Nanobody substitutions against a CdiI immunity protein domain

The target is a CdiI immunity protein domain-containing protein from Gammaproteobacteria: MKKRNGRLNGVMYALFHLRNLEDARANQYMYNIYDLFTQEFDATTQNETITTIELALESGNINQFCTLPGLPGSDEFKTEYLKIVLSHLKGAIA

The starting nanobody, numbered sequentially along its chain, is: QVQLQESGGGLVQAGGSLRLSCAVSGSISSFYYLGWYRQAPGKQREFVASISRNGNIYYRDSVKGRFTISRDNAKNTVYLQMNSLKPEDTAVYYCNALGPGGSPEDPDELYWGQGTQVTVSS

The predicted pose of the binder on its target:
């Protein structure tokens, strides 16, 4: 298994910009995550990103794959954020 | 091995301007995001500005209209032009880059500079 300890840095980068979860669903900042995922990641990286989000959610260790210092939000907020992101990313490859 | 080095910090009076530079040892066109963060004593590191590979630019609300992020891909340099500086802008400013970098062992890595001090006196 390839190194995963920073795999979600790109996905979680938007947390610096978000005021609430409603911003995550319709916010301009989510556009960069979607654009990165669909235009920059190859199919292997896309699948690894999705699998890594799923592992973080299943394990309950939501920060395990992110090394961004000073990332805002409670673990509960980050968990709901990642669920929203996961839904969007799975929709992008369906 | 990607290295980032900030410069251009210093002491300036309120209302003044500074231009920060970040020299990157690798090609900046390969990174997904390039950005500036800052950290005041006793506070968490906070986002200031970023520019995506596609050229999308984001600012923290409190600096919007006063700060401008830009890049020069030929010089592998990221800039932060800071105008109308306020005492609350006082912090150590860090350049960062997110992306695959130059090493196959470190995909999607986040790289940070050492920081440059900005002090805004009233």
């Amino acid at each position: 298994m390839k190194k995963r300890n920073g795999r979600l840095n790109g996905v979680m980068y938007a947390l610096f910009h978000l005021r609430n979860l409603e911003d995550a669903r319709a916010n301009q900042y989510m556009y960069n995550i979607y654009d990165l995922f669909t235009q920059e990641f190859d199919a292997t990286t896309q699948n690894e990103t999705i699998t890594t989000i799923e592992l973080a959610l299943e394990s309950g260790n939501i920060n395990q794959f992110c090394t961004l210092p000073g990332l805002p939000g409670s673990d509960e907020f980050k968990t709901e954020y990642l669920k929203i992101v996961l839904s969007h990313l799975k929709g992008a490859i369906a | 091995q990607v290295q980032l080095q900030e410069s251009g910090g210093g002491l300036v009076q309120a209302g003044g301007s500074l231009r920060l530079s970040c020299a990157v040892s690798g090609s900046i066109s390969s990174f997904y995001y390039l950005g500036w963060y800052r950290q005041a004593p006793g506070k968490q590191r906070e986002f200031v500005a970023s520019i995506s590979r596609n050229g999308n630019i984001y600012y923290r609300d409190s600096v919007k209209g006063r700060f401008t992020i830009s890049r020069d891909n030929a010089k592998n340099t990221v800039y932060l032009q800071m105008n109308s500086l306020k005492p609350e802008d006082t912090a150590v400013y860090y350049c960062n880059a997110l992306g695959p970098g130059g090493s196959p062992e470190d995909p999607d890595e986040l790289y940070w500079g050492q920081g440059t001090q900005v002090t805004v006196s009233s």

All structures and binding effects here are model predictions, and experiments might show otherwise.

1. In the nanobody, CDR2 Tyr58 rests against target His17 and Asn32, and CDR3 Leu110 against target Leu68. What follows from changing tyrosine 58 to tryptophan and leucine 110 to alanine? Predicted binding is reduced, so the starting sequence remains the working design. The complex cannot be modelled reliably, leaving it unclear whether the bigger ring or the shortened leucine is responsible.

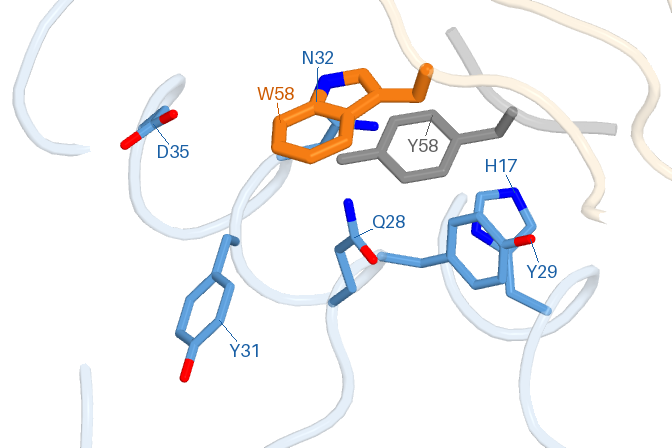
Tyrosine 58 to tryptophan with target His17 and Asn32, showing the old side chain in gray, the new one in orange and target residues in blue. These views use one predicted model apiece and draw its polar contacts as dashes; the text goes by what most predictions agree on, which may be fewer bonds.

2. Within CDR2, Asn54 grazes target Asp35, Gln39 and Glu40, Tyr58 meets target His17 and Asn32, and Tyr59 skims target Tyr29. How do asparagine 54 to tyrosine, tyrosine 58 to methionine and tyrosine 59 to leucine fare? Predicted binding is essentially unchanged, and the working design stays. Tyr54 contacts target Tyr31 and hydrogen-bonds to Asp35, Met58 keeps only target His17, and Leu59 finds no lasting partner. Gains and losses may cancel.

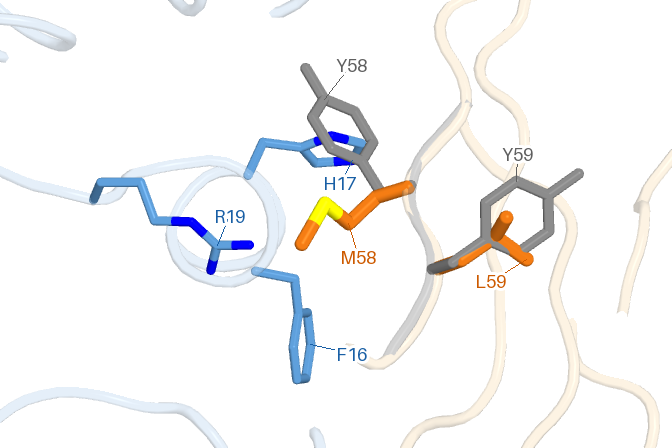
Tyrosine 58 to methionine and tyrosine 59 to leucine with target Phe16, His17 and Arg19, the old binder overlaid on the new pose.

3. What about tyrosine 33 to arginine and serine 50 to proline, where CDR1 Tyr33 touches target Asn32 and CDR2 Ser50 brushes target Tyr13 and His17? Predicted affinity decreases, and neither is kept. The binding arrangement is too uncertain to explain this, although proline can disrupt a strand's backbone hydrogen bonding.

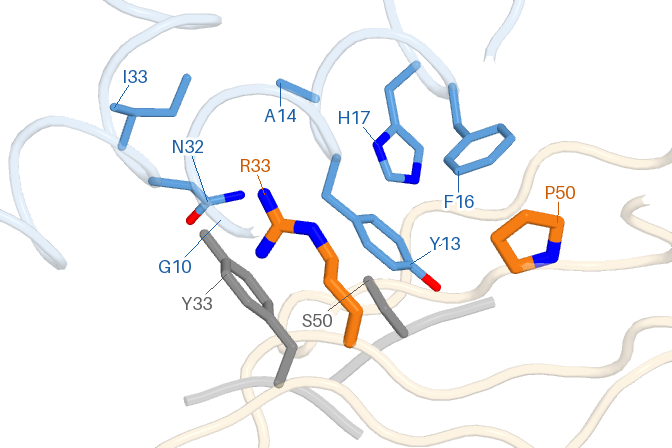
Tyrosine 33 to arginine and serine 50 to proline with target Tyr13, His17 and Asn32.

4. Binder Ser50 lies near target Tyr13 and His17, CDR2 Arg53 forms a salt bridge with target Glu40, and CDR3 Leu98 touches target Asn9. What do serine 50 to glutamine, arginine 53 to histidine and leucine 98 to arginine do? They are predicted to diminish binding greatly and are discarded. No dependable pose emerges, but a shorter, mostly neutral histidine would be a poor partner for the glutamate.

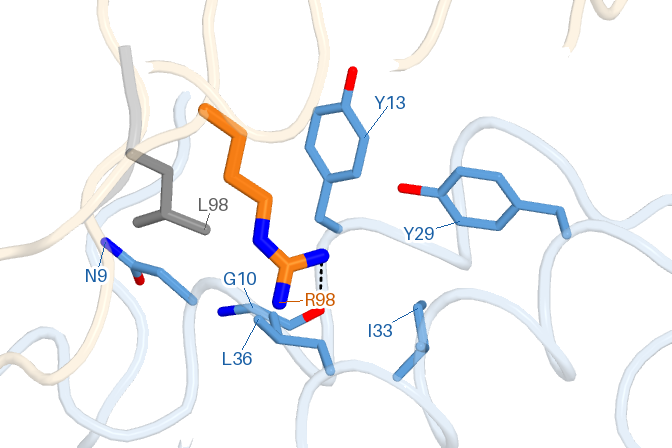
Leucine 98 to arginine with target Asn9, Gly10 and Tyr13.

5. Neither CDR2 Asn56 nor CDR3 Pro100 has a consistent target contact. What happens with asparagine 56 to leucine and proline 100 to phenylalanine? Predicted binding is improved, and this becomes the working design. The nanobody shifts, Leu56 reaches target Asn32, and Phe100 settles against target Leu36, Glu40 and Phe41. Covering this partly hydrophobic patch probably helps, though the substitutions' effects cannot be separated.

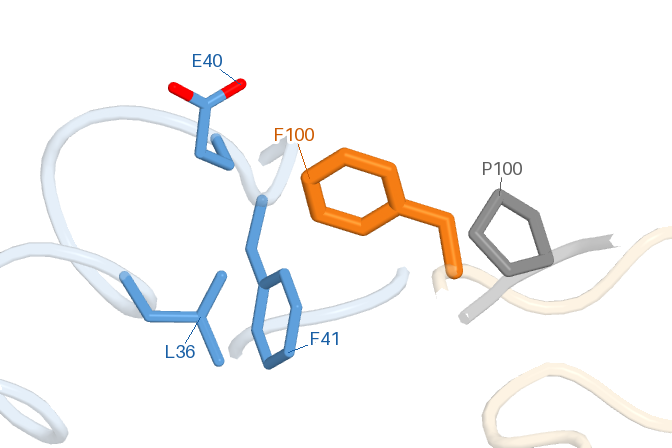
Proline 100 to phenylalanine with target Leu36, Glu40 and Phe41.

6. Binder Tyr33 now leans on target Tyr13, and Leu56 on target Asn32. Do tyrosine 33 to lysine and leucine 56 to serine matter? Predicted affinity holds about level, and the working design is retained. Lys33 still lies against target Tyr13, perhaps using its hydrocarbon stem in place of the ring. Ser56 only grazes target Asn32, while a new hydrogen bond from binder Asp108 to target Asn9 may compensate.

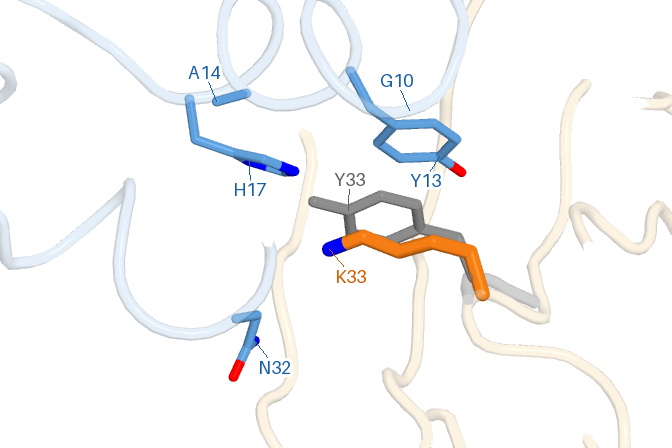
Tyrosine 33 to lysine with target Tyr13, His17 and Asn32.

7. CDR1 Tyr32 contacts target Leu36 and Phe41; in CDR3, Asp106 has no stable partner and Pro107 touches target Arg7. How does the design respond to tyrosine 32 to leucine, aspartate 106 to leucine and proline 107 to aspartate? Predicted affinity increases, and all three enter the working design. The leucines make only glancing contacts, but Asp107 meets target Asn5 and hydrogen-bonds to the Gly6 backbone. Binder Ser52 also bonds to target Asn32, and the Pro104 backbone to target Arg7, suggesting a better polar fit.

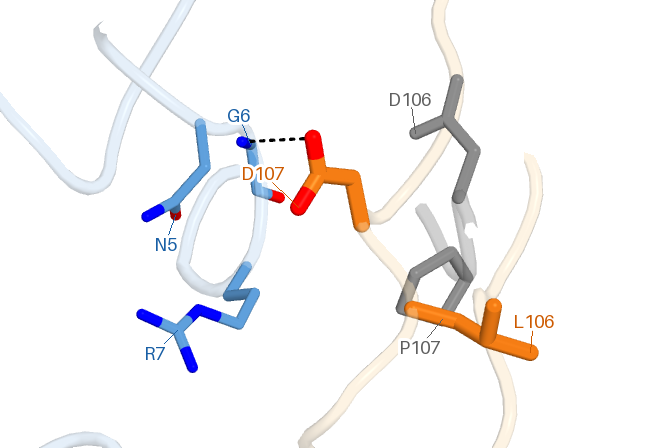
Proline 107 to aspartate and aspartate 106 to leucine with target Asn5, Gly6 and Arg7, the old binder overlaid on the new pose.

8. CDR2 Ser52 hydrogen-bonds to target Asn32, Tyr58 touches target His17, and CDR3 Ser103 skims target Glu48. What results from serine 52 to phenylalanine, tyrosine 58 to phenylalanine and serine 103 to glycine? Predicted binding is sharply reduced, so none is adopted. The pose moves, with Phe52 against target Tyr13 and Phe58 still at target His17. The serine's hydrogen bond disappears, and binder Tyr33, Leu98 and Phe100 lose contacts, which the new ones apparently fail to offset.

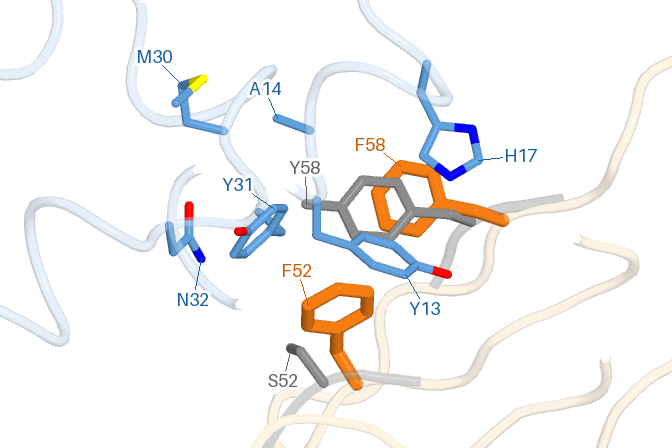
Tyrosine 58 and serine 52 to phenylalanine with target Tyr13, His17 and Asn32.

9. What of asparagine 54 to threonine and leucine 98 to tyrosine, given that binder Asn54 hydrogen-bonds to target Asn32 and Asp35, and Leu98 contacts target Asn9 and Tyr13? Predicted affinity decreases steeply, and the working design stands. The model cannot place the nanobody with confidence. Threonine may be too short for the asparagine's bonds, but either substitution could be responsible.

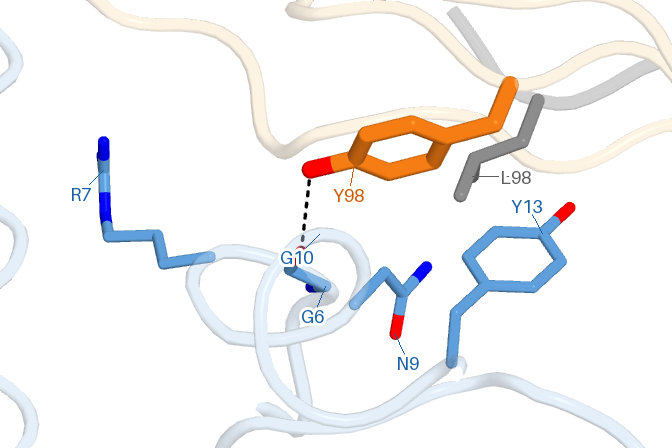
Leucine 98 to tyrosine with target Gly6, Asn9 and Tyr13.

10. Binder Ser52 bonds to target Asn32, Tyr58 meets target His17, and CDR2 Gly55 has no regular contact. How do serine 52 to phenylalanine, glycine 55 to arginine and tyrosine 58 to phenylalanine perform? This set is predicted to diminish binding and is dropped. Phe52 touches target Asn32, Ile33 and Leu36, Phe58 adds target Tyr29, and Arg55 stays unengaged. As in design 8, binder Tyr33, Leu98 and Phe100 lose contacts, so the shared substitutions may disturb this arrangement.

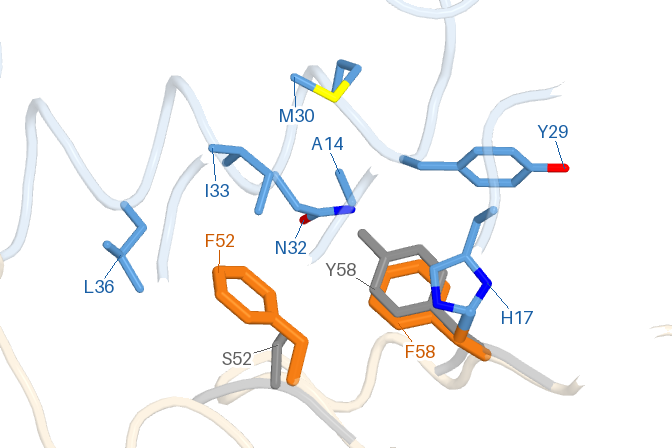
Tyrosine 58 and serine 52 to phenylalanine with target His17, Tyr29, Asn32 and Leu36.

11. Binder Tyr33 sits against target Tyr13 and hydrogen-bonds to Asn32, while binder Ser103 brushes target Glu48. What is the effect of tyrosine 33 to phenylalanine and serine 103 to glycine? Predicted binding is greatly reduced, and both are set aside. Phe33 keeps target Tyr13 but lacks the hydroxyl for bonding to Asn32. Gly103 is disengaged and may loosen CDR3, since binder Pro104 loses target Arg7 and Glu48.

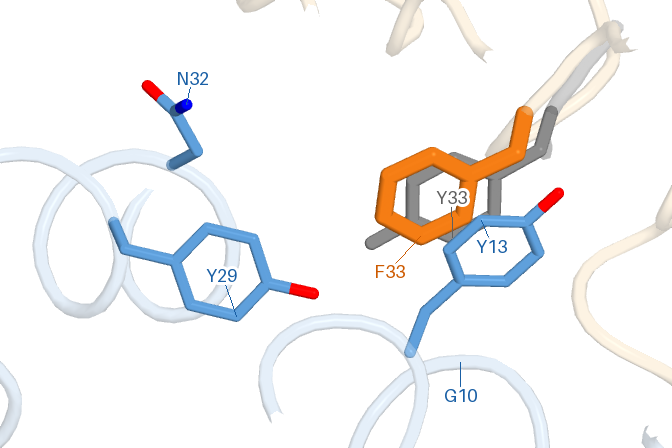
Tyrosine 33 to phenylalanine with target Tyr13 and Asn32.

12. With binder Tyr33 spanning target Tyr13 and Asn32, and Pro104 touching target Glu48 and bonding through its backbone to Arg7, what do tyrosine 33 to leucine and proline 104 to glutamate bring? Predicted affinity falls a long way, leaving the working design in place. Leu33 retains only target Tyr13, and the Glu104 backbone bonds to target Lys2 instead. CDR3 rearrangement may contribute, as may losing the bond to target Asn32, though Lys33 was tolerated in an earlier background.

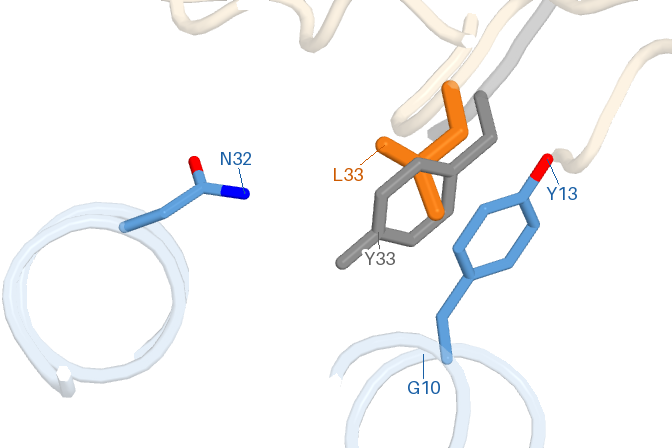
Tyrosine 33 to leucine with target Gly10, Tyr13 and Asn32.

13. Binder Ser52 still bonds to target Asn32, and Leu98 contacts target Asn9 and Tyr13. What comes of serine 52 to phenylalanine with leucine 98 to aspartate? The pair is predicted to boost binding and joins the working design. In a shifted pose, Phe52 nestles against target Gly10, Tyr13 and Leu36, while Asp98 makes only light contact. Binder Leu32 engages target Leu36 and Phe41, and framework Tyr37 bonds to the target Pro69 backbone. Given designs 8 and 10, the value of Phe52 seems to depend on its companions.

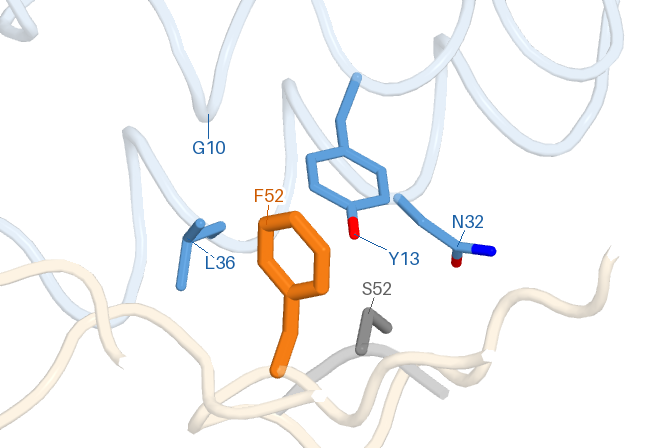
Serine 52 to phenylalanine with target Gly10, Tyr13 and Leu36.

14. Binder Phe52 covers target Gly10, Tyr13 and Leu36, Arg53 forms a salt bridge with target Glu40, and Asn54 touches that same glutamate. How do phenylalanine 52 to lysine, arginine 53 to glycine and asparagine 54 to tyrosine compare? Predicted binding is strongly reduced, and none is kept. Lys52 holds only target Leu36, while Gly53 and Tyr54 scarcely reach target Glu40. Losing aromatic burial and a charge pair together probably accounts for this.

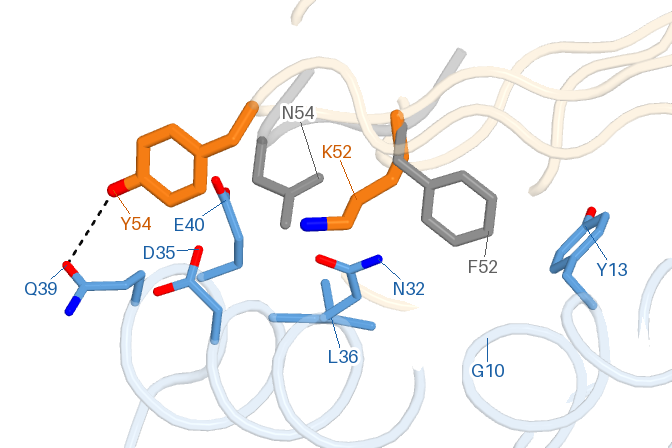
Phenylalanine 52 to lysine and asparagine 54 to tyrosine with target Tyr13, Leu36 and Glu40.

15. CDR2 Ile57 has no persistent partner, and binder Leu110 touches target Leu68. What follows from isoleucine 57 to methionine and leucine 110 to tryptophan? Predicted affinity decreases markedly, so the working design stays. Met57 remains unengaged, and Trp110 adds target Asn9. However, binder Tyr37 and Tyr59 lose hydrogen bonds to target Pro69 and His17, respectively, suggesting that the bulky ring may unseat the nanobody.

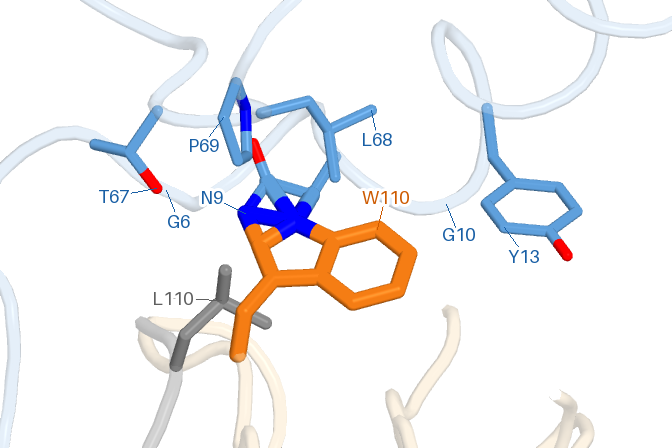
Leucine 110 to tryptophan with target Asn9, Leu68 and Pro69.

16. What about tyrosine 58 to serine and leucine 110 to lysine, when binder Tyr58 meets target Tyr13, His17 and Tyr29, and Leu110 meets target Leu68? These are predicted to diminish binding severely and are discarded. The pose changes, Ser58 retains only target His17, and Lys110 loses steady contact. Serine is probably too small for this aromatic cluster, and lysine too polar for the target leucine.

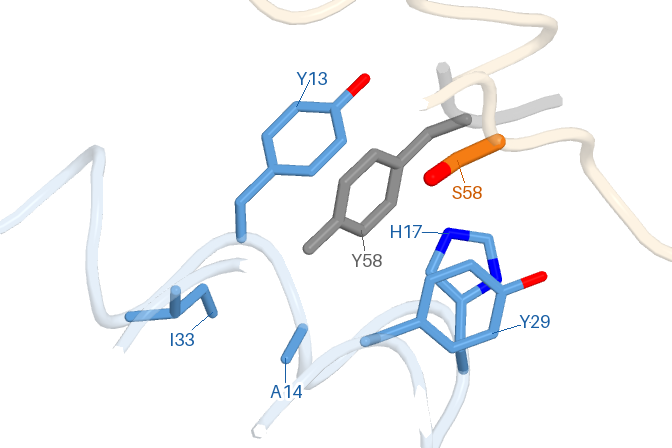
Tyrosine 58 to serine with target Tyr13, His17 and Tyr29.

17. Binder Leu32 lies against target Leu36 and Phe41, and CDR3 Gly101 grazes target Thr45. What do leucine 32 to arginine and glycine 101 to serine do? Predicted binding is reduced, and neither carries forward. Arg32 keeps target Phe41 and bonds to the Glu40 backbone but gives up Leu36, while Ser101 finds no partner. The hydrogen bond may not repay the lost hydrophobic contact.

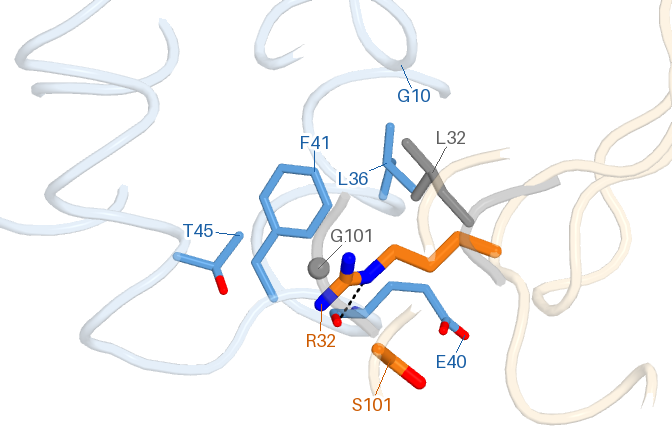
Leucine 32 to arginine and glycine 101 to serine with target Leu36, Glu40, Phe41 and Thr45.

18. Binder Leu32 touches target Leu36 and Phe41, and Phe100 touches target Arg7, Phe41, Thr45 and Glu48. How do leucine 32 to phenylalanine and phenylalanine 100 to methionine fare? Predicted affinity decreases, and the working design is retained. Phe32 extends to target Gly10 and Tyr13, while Met100 trades target Thr45 and Glu48 for Thr49. Binder Tyr37 and Ser50 lose their hydrogen bonds, so the redistributed bulk may spoil the wider fit.

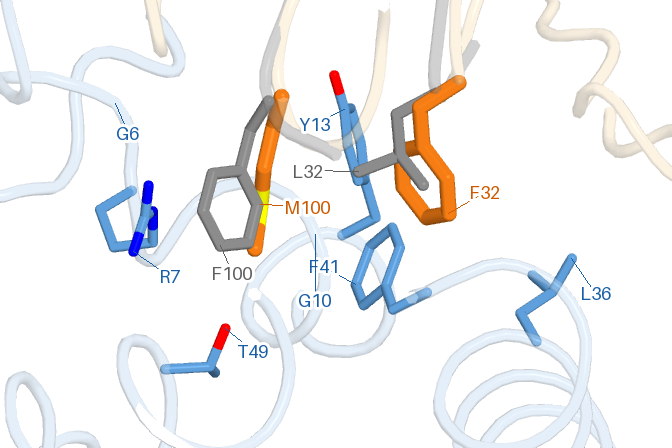
Phenylalanine 100 to methionine and leucine 32 to phenylalanine with target Arg7, Tyr13, Leu36 and Phe41.

19. Binder Leu56 contacts target Asn32, and Asp98 skims target Gly6, Asn9 and Gly10. What happens with leucine 56 to histidine and aspartate 98 to tyrosine? Predicted binding is improved, and both enter the working design. His56 keeps target Asn32. Tyr98 rests against target Gly6 and Asn9 and hydrogen-bonds to the Gly6 and Arg7 backbone, as binder Asp108 now also does. This network plausibly helps. The contrast with Tyr98 in design 9 may reflect the different pose or the threonine that accompanied it there.

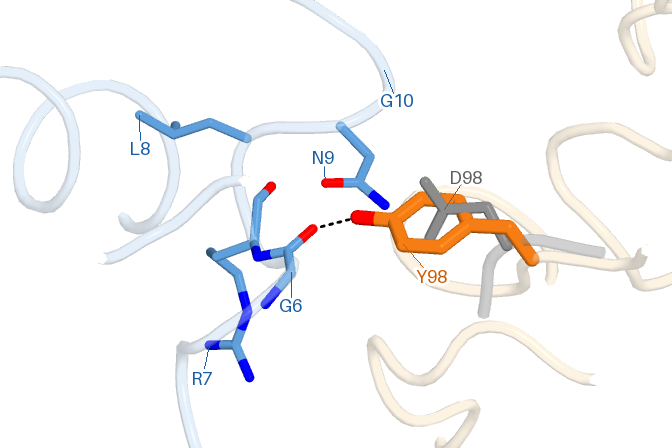
Aspartate 98 to tyrosine with target Gly6, Arg7 and Asn9.

Design 19 is the best overall, with a confidently modelled interface and predicted binding far above that of the start: QVQLQESGGGLVQAGGSLRLSCAVSGSISSFLYLGWYRQAPGKQREFVASIFRNGHIYYRDSVKGRFTISRDNAKNTVYLQMNSLKPEDTAVYYCNAYGFGGSPELDDELYWGQGTQVTVSS

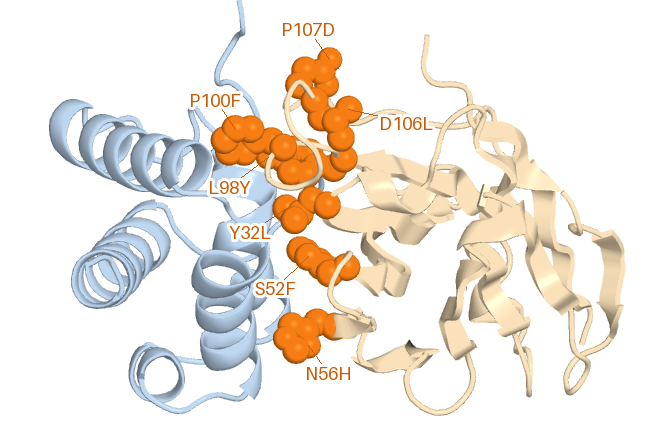
The final complex, with the target pale blue, the binder pale orange and side chains that differ from the start as orange spheres.

The predictions favor hydrophobic and aromatic contact with the target's helices: binder Leu32 at target Leu36 and Phe41, Phe52 at target Tyr13 and Leu36, and Tyr58 at target Tyr13, His17 and Tyr29. Binder Tyr33, Phe47 and a small, hydrogen-bonding Ser50 also surround target Tyr13. Polar anchors complement these: binder Arg53 pairs with target Glu40, while Tyr98 and Asp108 bond to the target backbone at Gly6 and Arg7. Binder Phe100 covers target Arg7 and Thr45, and Tyr37, Leu110 and Trp112 meet the target loop from Thr67 to Pro69.

The predictions disfavor designs that remove binder Arg53, enlarge Ser50, put glycine at 103, or replace Leu110 with a tiny, bulky or charged residue. Because substitutions always come in groups, these are inferences, and binder positions 52 and 98 show that the same side chain can be favored in one setting and disfavored in another.